Interviewer: We start with a nanobody against a salmonid protein containing a rapsyn myristoylation/linker region N-terminal domain.

The target sequence is: MGQDQTKQQVEKGLKLYQANQTDKALHVWTKVLEKTSDPGGKFRVLGCLITAHSEMGKYKEMLKVKQRERESPCQIH

The starting nanobody is: QVQLVESGGGLVQAGGSLRLSCAASGFTADILNIYWYRQAPGKEREWVAAIYLGLGSIRYADSVKGRFTISRDNAKNTVYLQMNSLKPEDTAVYYCNVLSLLPDYRVENYWGQGTQVTVSA

Co-folded model of the target and the binder:
């Protein structure tokens, strides 16, 4: 999936999410994450997925995304 | 070195107002989510408010809706919590919490040290 298609699909997901079609938005963004070869697009779509799961109160879904990338410990004094 | 510093807490009478600030410094990572949490003595930390920057939405816990307002000053990297119509049950240490996404796709979670809010009858 190239840069232009990645951008179009990310925006499609945003419109779906704003229209309260959240499951469809997540589906669109998950396909982008799996198929994109565009690093900037991958970064953007991962941000959308993490933010959307957080807003929907699905913190454990966000932890599954973090398991692909090790999270640094929270800094506490 | 990333730091979150809360300020603006204090003692206030029921019905009063306070404005909390959370100043973020020392990092260049993209911020995804900004939260306020609070913890009363002997209770678990509870979520209060959120800004979901990637989606442009704001959410509140039911217990604070209509009384608290979260906002952000992008120029100063500062988040605010305006607390109106305060009740004794709002007494707690208030924490800001930031979730950021690094360029290497790692997610980092930062907490401030907290600011005490005490609401007297």

How does it sit?

Designer: Structures and binding changes here are all computed predictions, not observations. Numbering runs sequentially along each chain, with no antibody scheme.

The nanobody meets a mostly helical surface. In CDR1, D30 rests against target F43, L32 covers target G47 and I50, and N33 hydrogen-bonds to target S54. In CDR2, Y52 lies over target T51, S54 and E55, and L55 meets target Y17, T51 and A52. Target E55 also takes a hydrogen bond from S57 and a salt bridge from R59. CDR3 sets L101, Y105 and V107 along the target's K42, F43, L46 and I50.

Interviewer: What does L32I do in CDR1?

Designer: It is predicted to weaken binding. Leucine covers target G47 and I50, whereas the mutant has no reliable placement. Isoleucine branches nearer the backbone and may fit poorly over the glycine, but that is only a guess. We keep leucine.

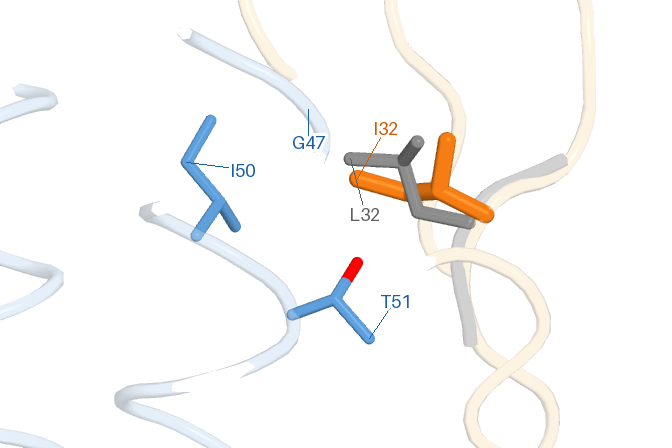
L32I near target G47, I50 and T51, with the mutant laid onto the earlier pose, the old side chain gray, the new one orange and target residues blue. The close-ups each come from a single predicted structure, whose polar contacts are dashed; the text counts only contacts that most of the models share.

Interviewer: And R106G, in CDR3?

Designer: It is computed to be neutral. The arginine has no lasting contact, and glycine only grazes target K66. The nanobody repositions, and its V107 meets target V65 and forms backbone hydrogen bonds with target K66 and R68. Those bring no net gain, so R106 stays.

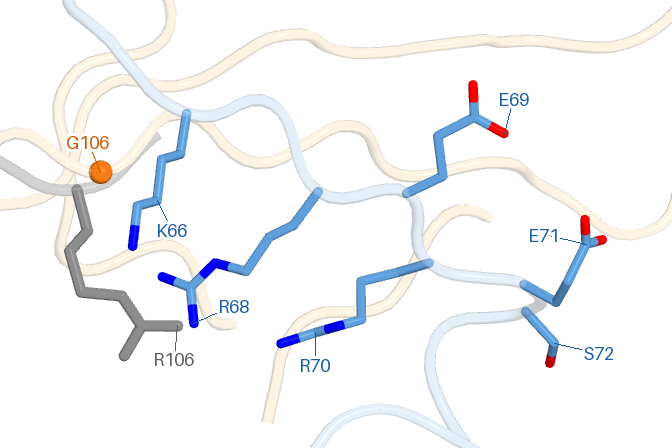
R106G with the target stretch including K66, R68 and E69.

Interviewer: What about S57R in CDR2?

Designer: This substitution is predicted to strengthen binding. Serine offers target E55 a hydrogen bond. Arginine forms a salt bridge with it and lies against both E55 and target Y17, so added reach and positive charge probably both help. The mutant becomes the running best.

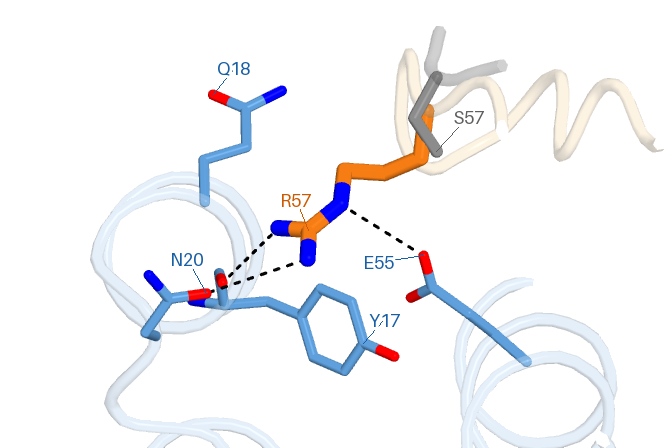
S57R with target Y17, Q18, N20 and E55.

Interviewer: How does L55V fare on top of that?

Designer: It is computed to be favorable, and we carry it forward. Both side chains nestle among target Y17, W29, T51 and A52, with the backbone hydrogen-bonded to target Q18. The unchanged contacts don't explain the gain, though the compact valine may fit with less strain.

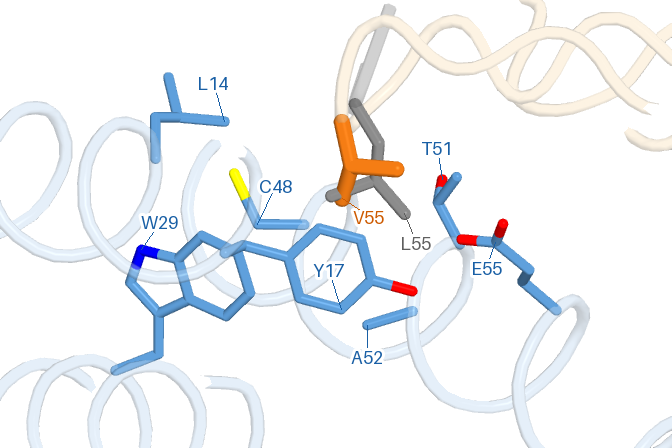
L55V among target Y17, W29, T51 and A52.

Interviewer: Suppose we make R57T.

Designer: Binding is predicted to weaken. In the running best, arginine hydrogen-bonds to target N20 and the backbone of target Y17, besides its salt bridge and side-chain packing. Threonine manages just a hydrogen bond to target E55, presumably being too short for the rest. New contacts elsewhere, including nanobody Y37 with target K58 and nanobody D62 with target K66, don't compensate. Arginine stays.

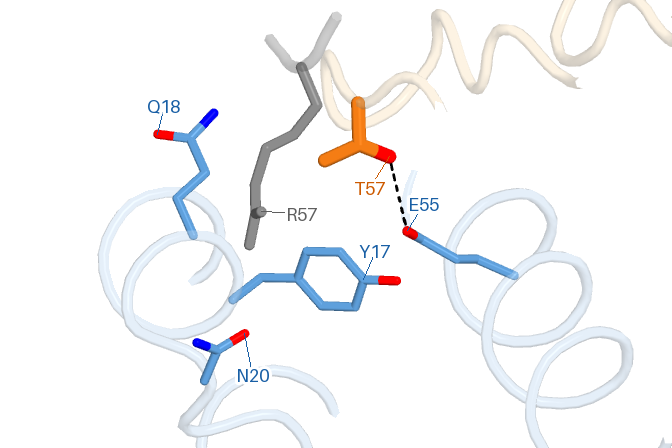
R57T beside target Y17, N20 and E55.

Interviewer: What happens with G54M in CDR2?

Designer: The mutant is computed to be favorable and takes over as the running best. Glycine only skims target L14, C48 and T51, while methionine settles against target R44, G47, C48 and T51. A flexible nonpolar chain seems to fill unused space along the helix, outweighing nanobody V55's lost contact with target W29 and A52.

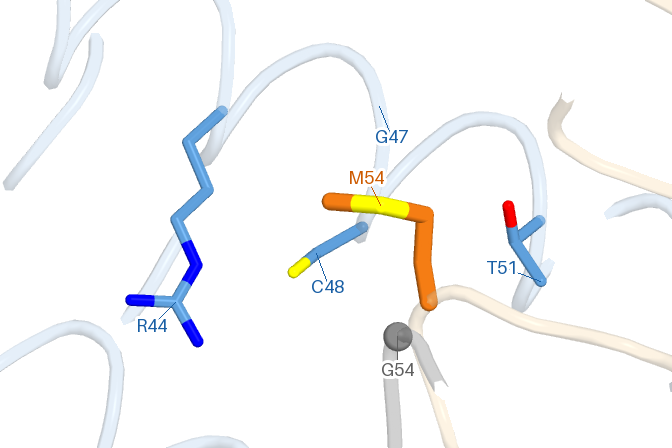
G54M against target R44, G47, C48 and T51.

Interviewer: And G56E, in the same loop?

Designer: Predicted binding is essentially unchanged. Glycine brushes target Q18, and glutamate brushes target L14 and Q18 without finding a charged partner. We keep glycine.

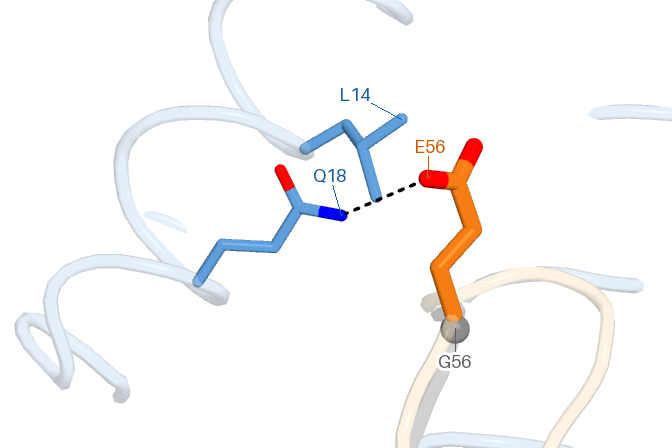
G56E near target L14 and Q18.

Interviewer: What does Y52L do?

Designer: It is computed to be unfavorable. Leucine keeps tyrosine's contacts with target T51 and E55 but misses target S54. Its neighbors adjust too: nanobody N33 loses its bond to S54, M54 leaves T51, and R57 no longer lies against E55. Nanobody Y35 gains target E55 and K58, and V55 gains target C48, but in this setting the exchange seems a poor one. Tyrosine remains in the running best.

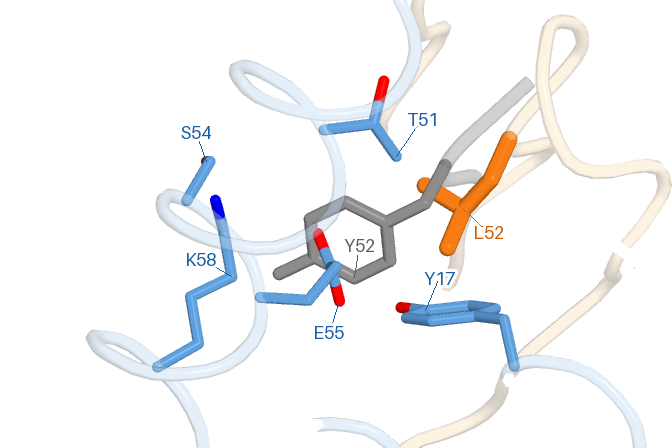
Y52L with target T51, S54, E55 and K58.

Interviewer: How about Y35L in CDR1?

Designer: That is predicted to weaken binding, so we keep Y35. Tyrosine has only glancing contact with target S54, and leucine with target K58, which explains little. The ring might support the nanobody's own loops.

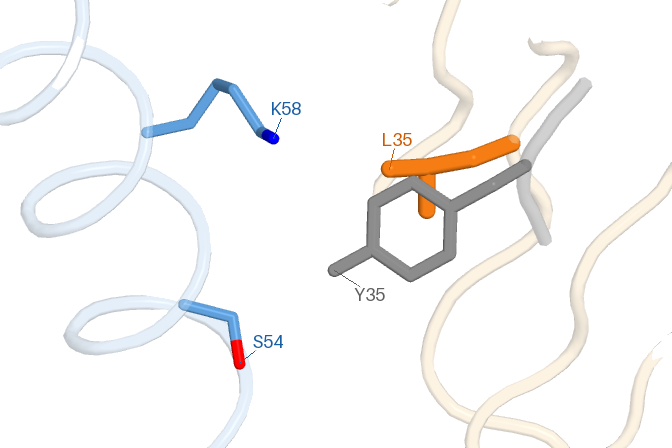
Y35L near target S54 and K58.

Interviewer: What comes of N33E+Y52W+Y105L, spanning all three loops?

Designer: The combination is computed to be strongly unfavorable and is dropped. E33 keeps the hydrogen bond to target S54, and L105 still meets target F43 and L46. W52 holds target T51 and E55 but trades S54 for K58. The nanobody sits differently, its V55 regaining target W29 and A52 while its L101 loses target L46. The new charge or altered bulk could be responsible, but no substitution can be singled out.

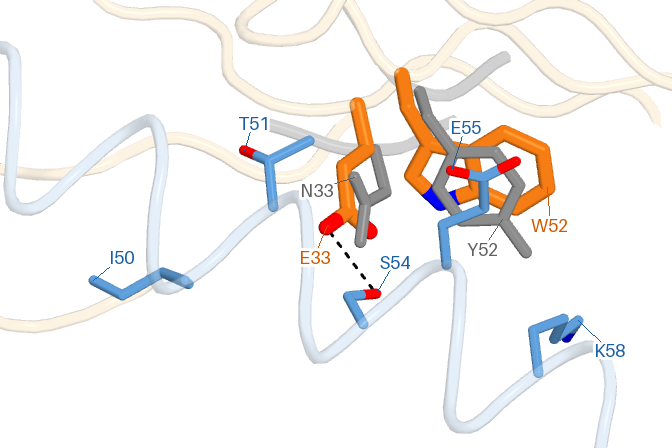
The Y52W and N33E substitutions with target T51, S54, E55 and K58.

Interviewer: And R57Y?

Designer: It is predicted to weaken binding sharply. Tyrosine preserves the hydrogen bond to target Y17's backbone and lies against target Y17, Q18 and E55, but loses the N20 bond and E55 salt bridge. Together with serine and threonine, this suggests that neither a hydroxyl nor bulk replaces arginine's long, charged, hydrogen-bonding side chain. R57 stays.

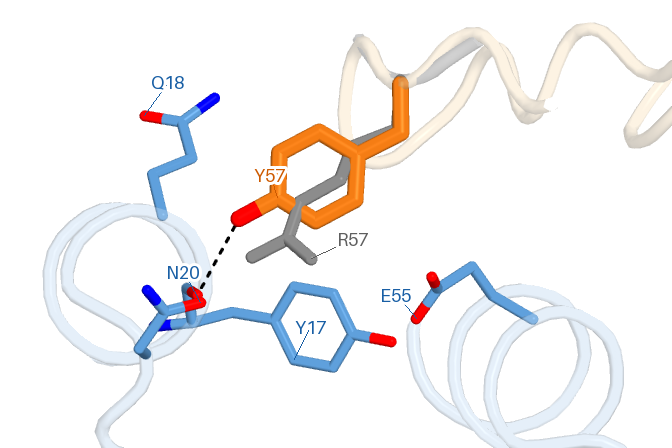
R57Y with target Y17, Q18, N20 and E55, the old binder laid onto the new pose.

Interviewer: What about Y52I+R57S+L99P?

Designer: A large weakening of binding is predicted, and we discard the mutant. It has no trustworthy pose, so its contacts are unknown. It removes the ring over target T51, S54 and E55 and the arginine reaching Y17, N20 and E55. Proline could also distort CDR3, where L99 lightly touches target I50 and S54. The blame can't be divided.

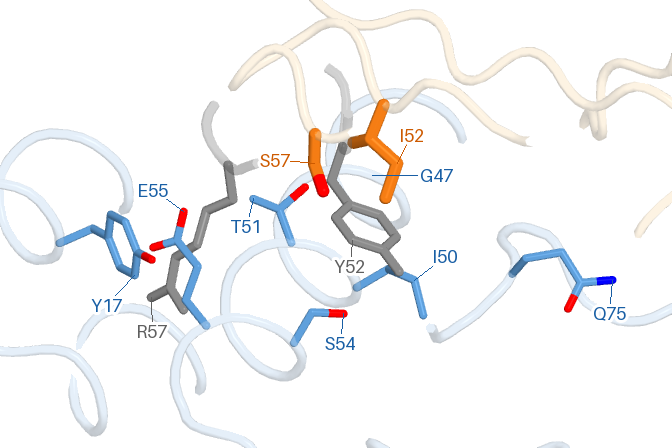
The Y52I and R57S substitutions with target Y17, T51, S54 and E55.

Interviewer: How does L101M fare in CDR3?

Designer: It is computed to make little difference, so leucine stays. Methionine keeps target F43 and L46 but lets go of I50, and nanobody L32 loses target G47. Another sizable nonpolar chain seems adequate here.

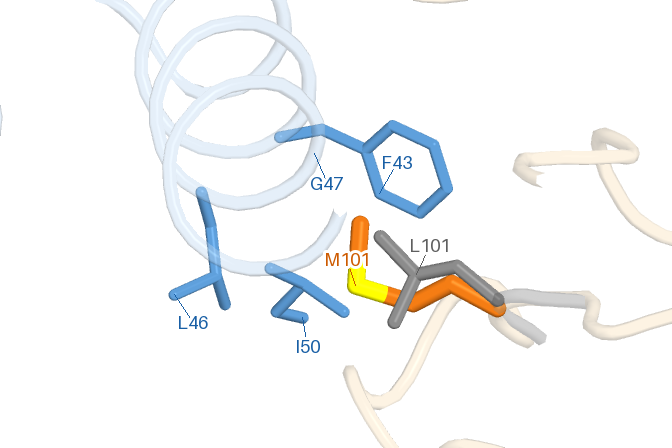
L101M beside target F43, L46 and I50.

Interviewer: And M54A+V55L+V107A?

Designer: Together they are computed to be unfavorable and aren't kept. A54 retains target C48 and T51 but loses R44 and G47. L55 gives up target L14 while adding W29, A52 and E55, and nanobody R57 loses its bond to target N20. Position 107 skims target I50 either way. Both CDR2 substitutions run against earlier gains, making them plausible causes, though neither is isolated here.

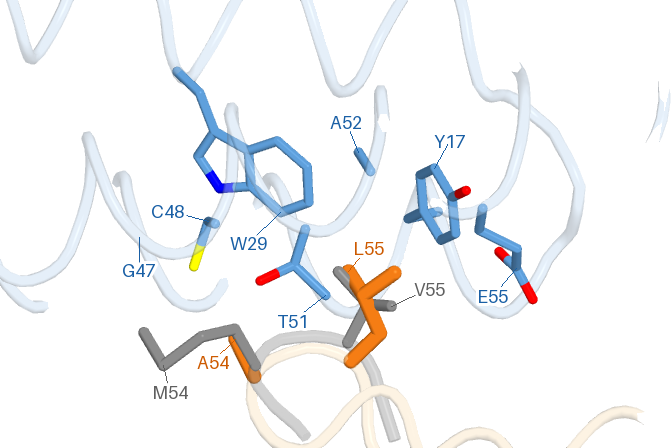
The V55L and M54A substitutions with target Y17, W29, G47, C48 and T51.

Interviewer: What does V107I do in CDR3?

Designer: Predicted binding holds about level. Isoleucine turns valine's light touch on target I50 into closer packing, with no evident benefit. Valine stays.

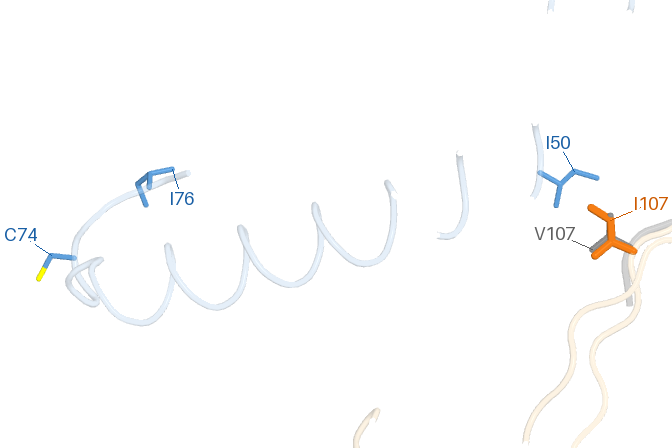
V107I near target I50, C74 and I76.

Interviewer: What about L101N?

Designer: This one is predicted to weaken binding. Leucine spans target F43, L46 and I50, while asparagine reaches only F43. Since methionine is tolerated, the likely problem is a shorter, polar side chain on a greasy patch. We keep leucine.

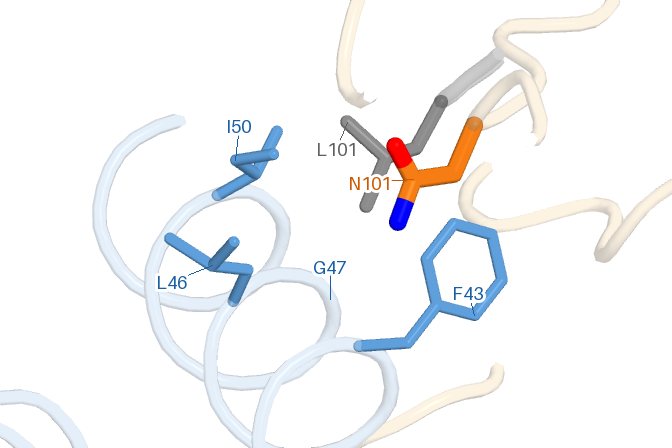
L101N with target F43, L46 and I50.

Interviewer: And V107A by itself?

Designer: It is computed to be neutral, and isn't adopted. Alanine, like valine, only grazes target I50. With isoleucine also neutral, size seems to matter little here, which points to the CDR2 pair in M54A+V55L+V107A.

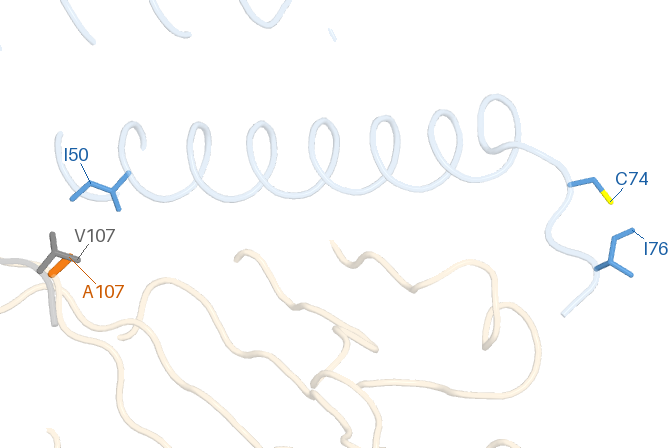
V107A near target I50, C74 and I76.

Interviewer: What happens with Y52L+M54F+G56E?

Designer: The mutant is predicted to strengthen binding and becomes the running best. The nanobody settles into a new position. F54 lies against target F43, R44 and G47, leaving methionine's contacts with C48 and T51. E56 forms a salt bridge with target R44, where glycine only brushed Q18. L52 keeps target T51 and E55 but not S54.

Elsewhere, nanobody N33 switches its hydrogen bond from target S54 to T51, Y35 bonds to target E55, and V55 gains target C48. R57 loses its packing and salt bridge with E55. Alone, Y52L is computed to be unfavorable and G56E neutral, so the new pose may make them useful. M54F is never tested alone and can't take sole credit.

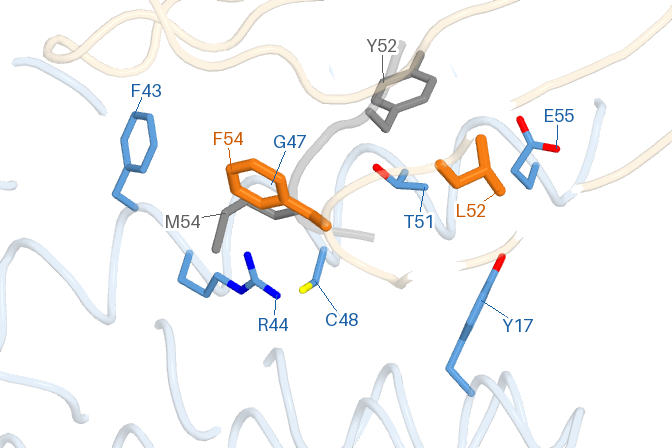
The M54F and Y52L substitutions with target F43, R44, G47, T51 and E55.

Interviewer: Which design is best overall?

Designer: That last mutant, which is Y52L+G54F+L55V+G56E+S57R relative to the start, all in CDR2. It is predicted to bind far more strongly than the starting nanobody, with a confidently modelled interface.

Its sequence is: QVQLVESGGGLVQAGGSLRLSCAASGFTADILNIYWYRQAPGKEREWVAAILLFVERIRYADSVKGRFTISRDNAKNTVYLQMNSLKPEDTAVYYCNVLSLLPDYRVENYWGQGTQVTVSA

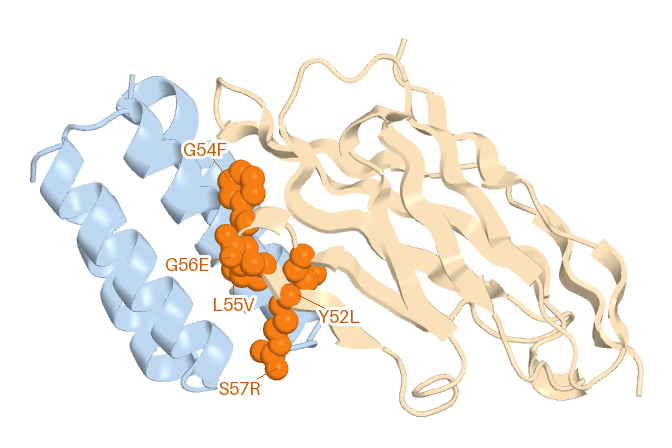
The final complex, with the target pale blue, the binder pale orange and side chains that differ from the start as orange spheres.

Interviewer: So what does this target want from a binder?

Designer: The predictions favor nonpolar cover along the target helix from F43 to T51. That means leucine at nanobody position 32, leucine or methionine at 101, and a large hydrophobic residue at 54, with Y105 lying over target K42, F43 and L46. At 55, they favor compact valine beside target Y17 and W29.

Around that core, they favor arginine at 57, which ends up bonded to target N20, while nanobody R59 and Y35 engage target E55 and N33 bonds to target T51. Leucine at 52 and glutamate at 56, facing target R44, are favored only in combination with F54. The substitutions tried at 106 and 107 offer no gain. Avoid isoleucine at 32, leucine at 35, threonine or tyrosine at 57, and asparagine at 101.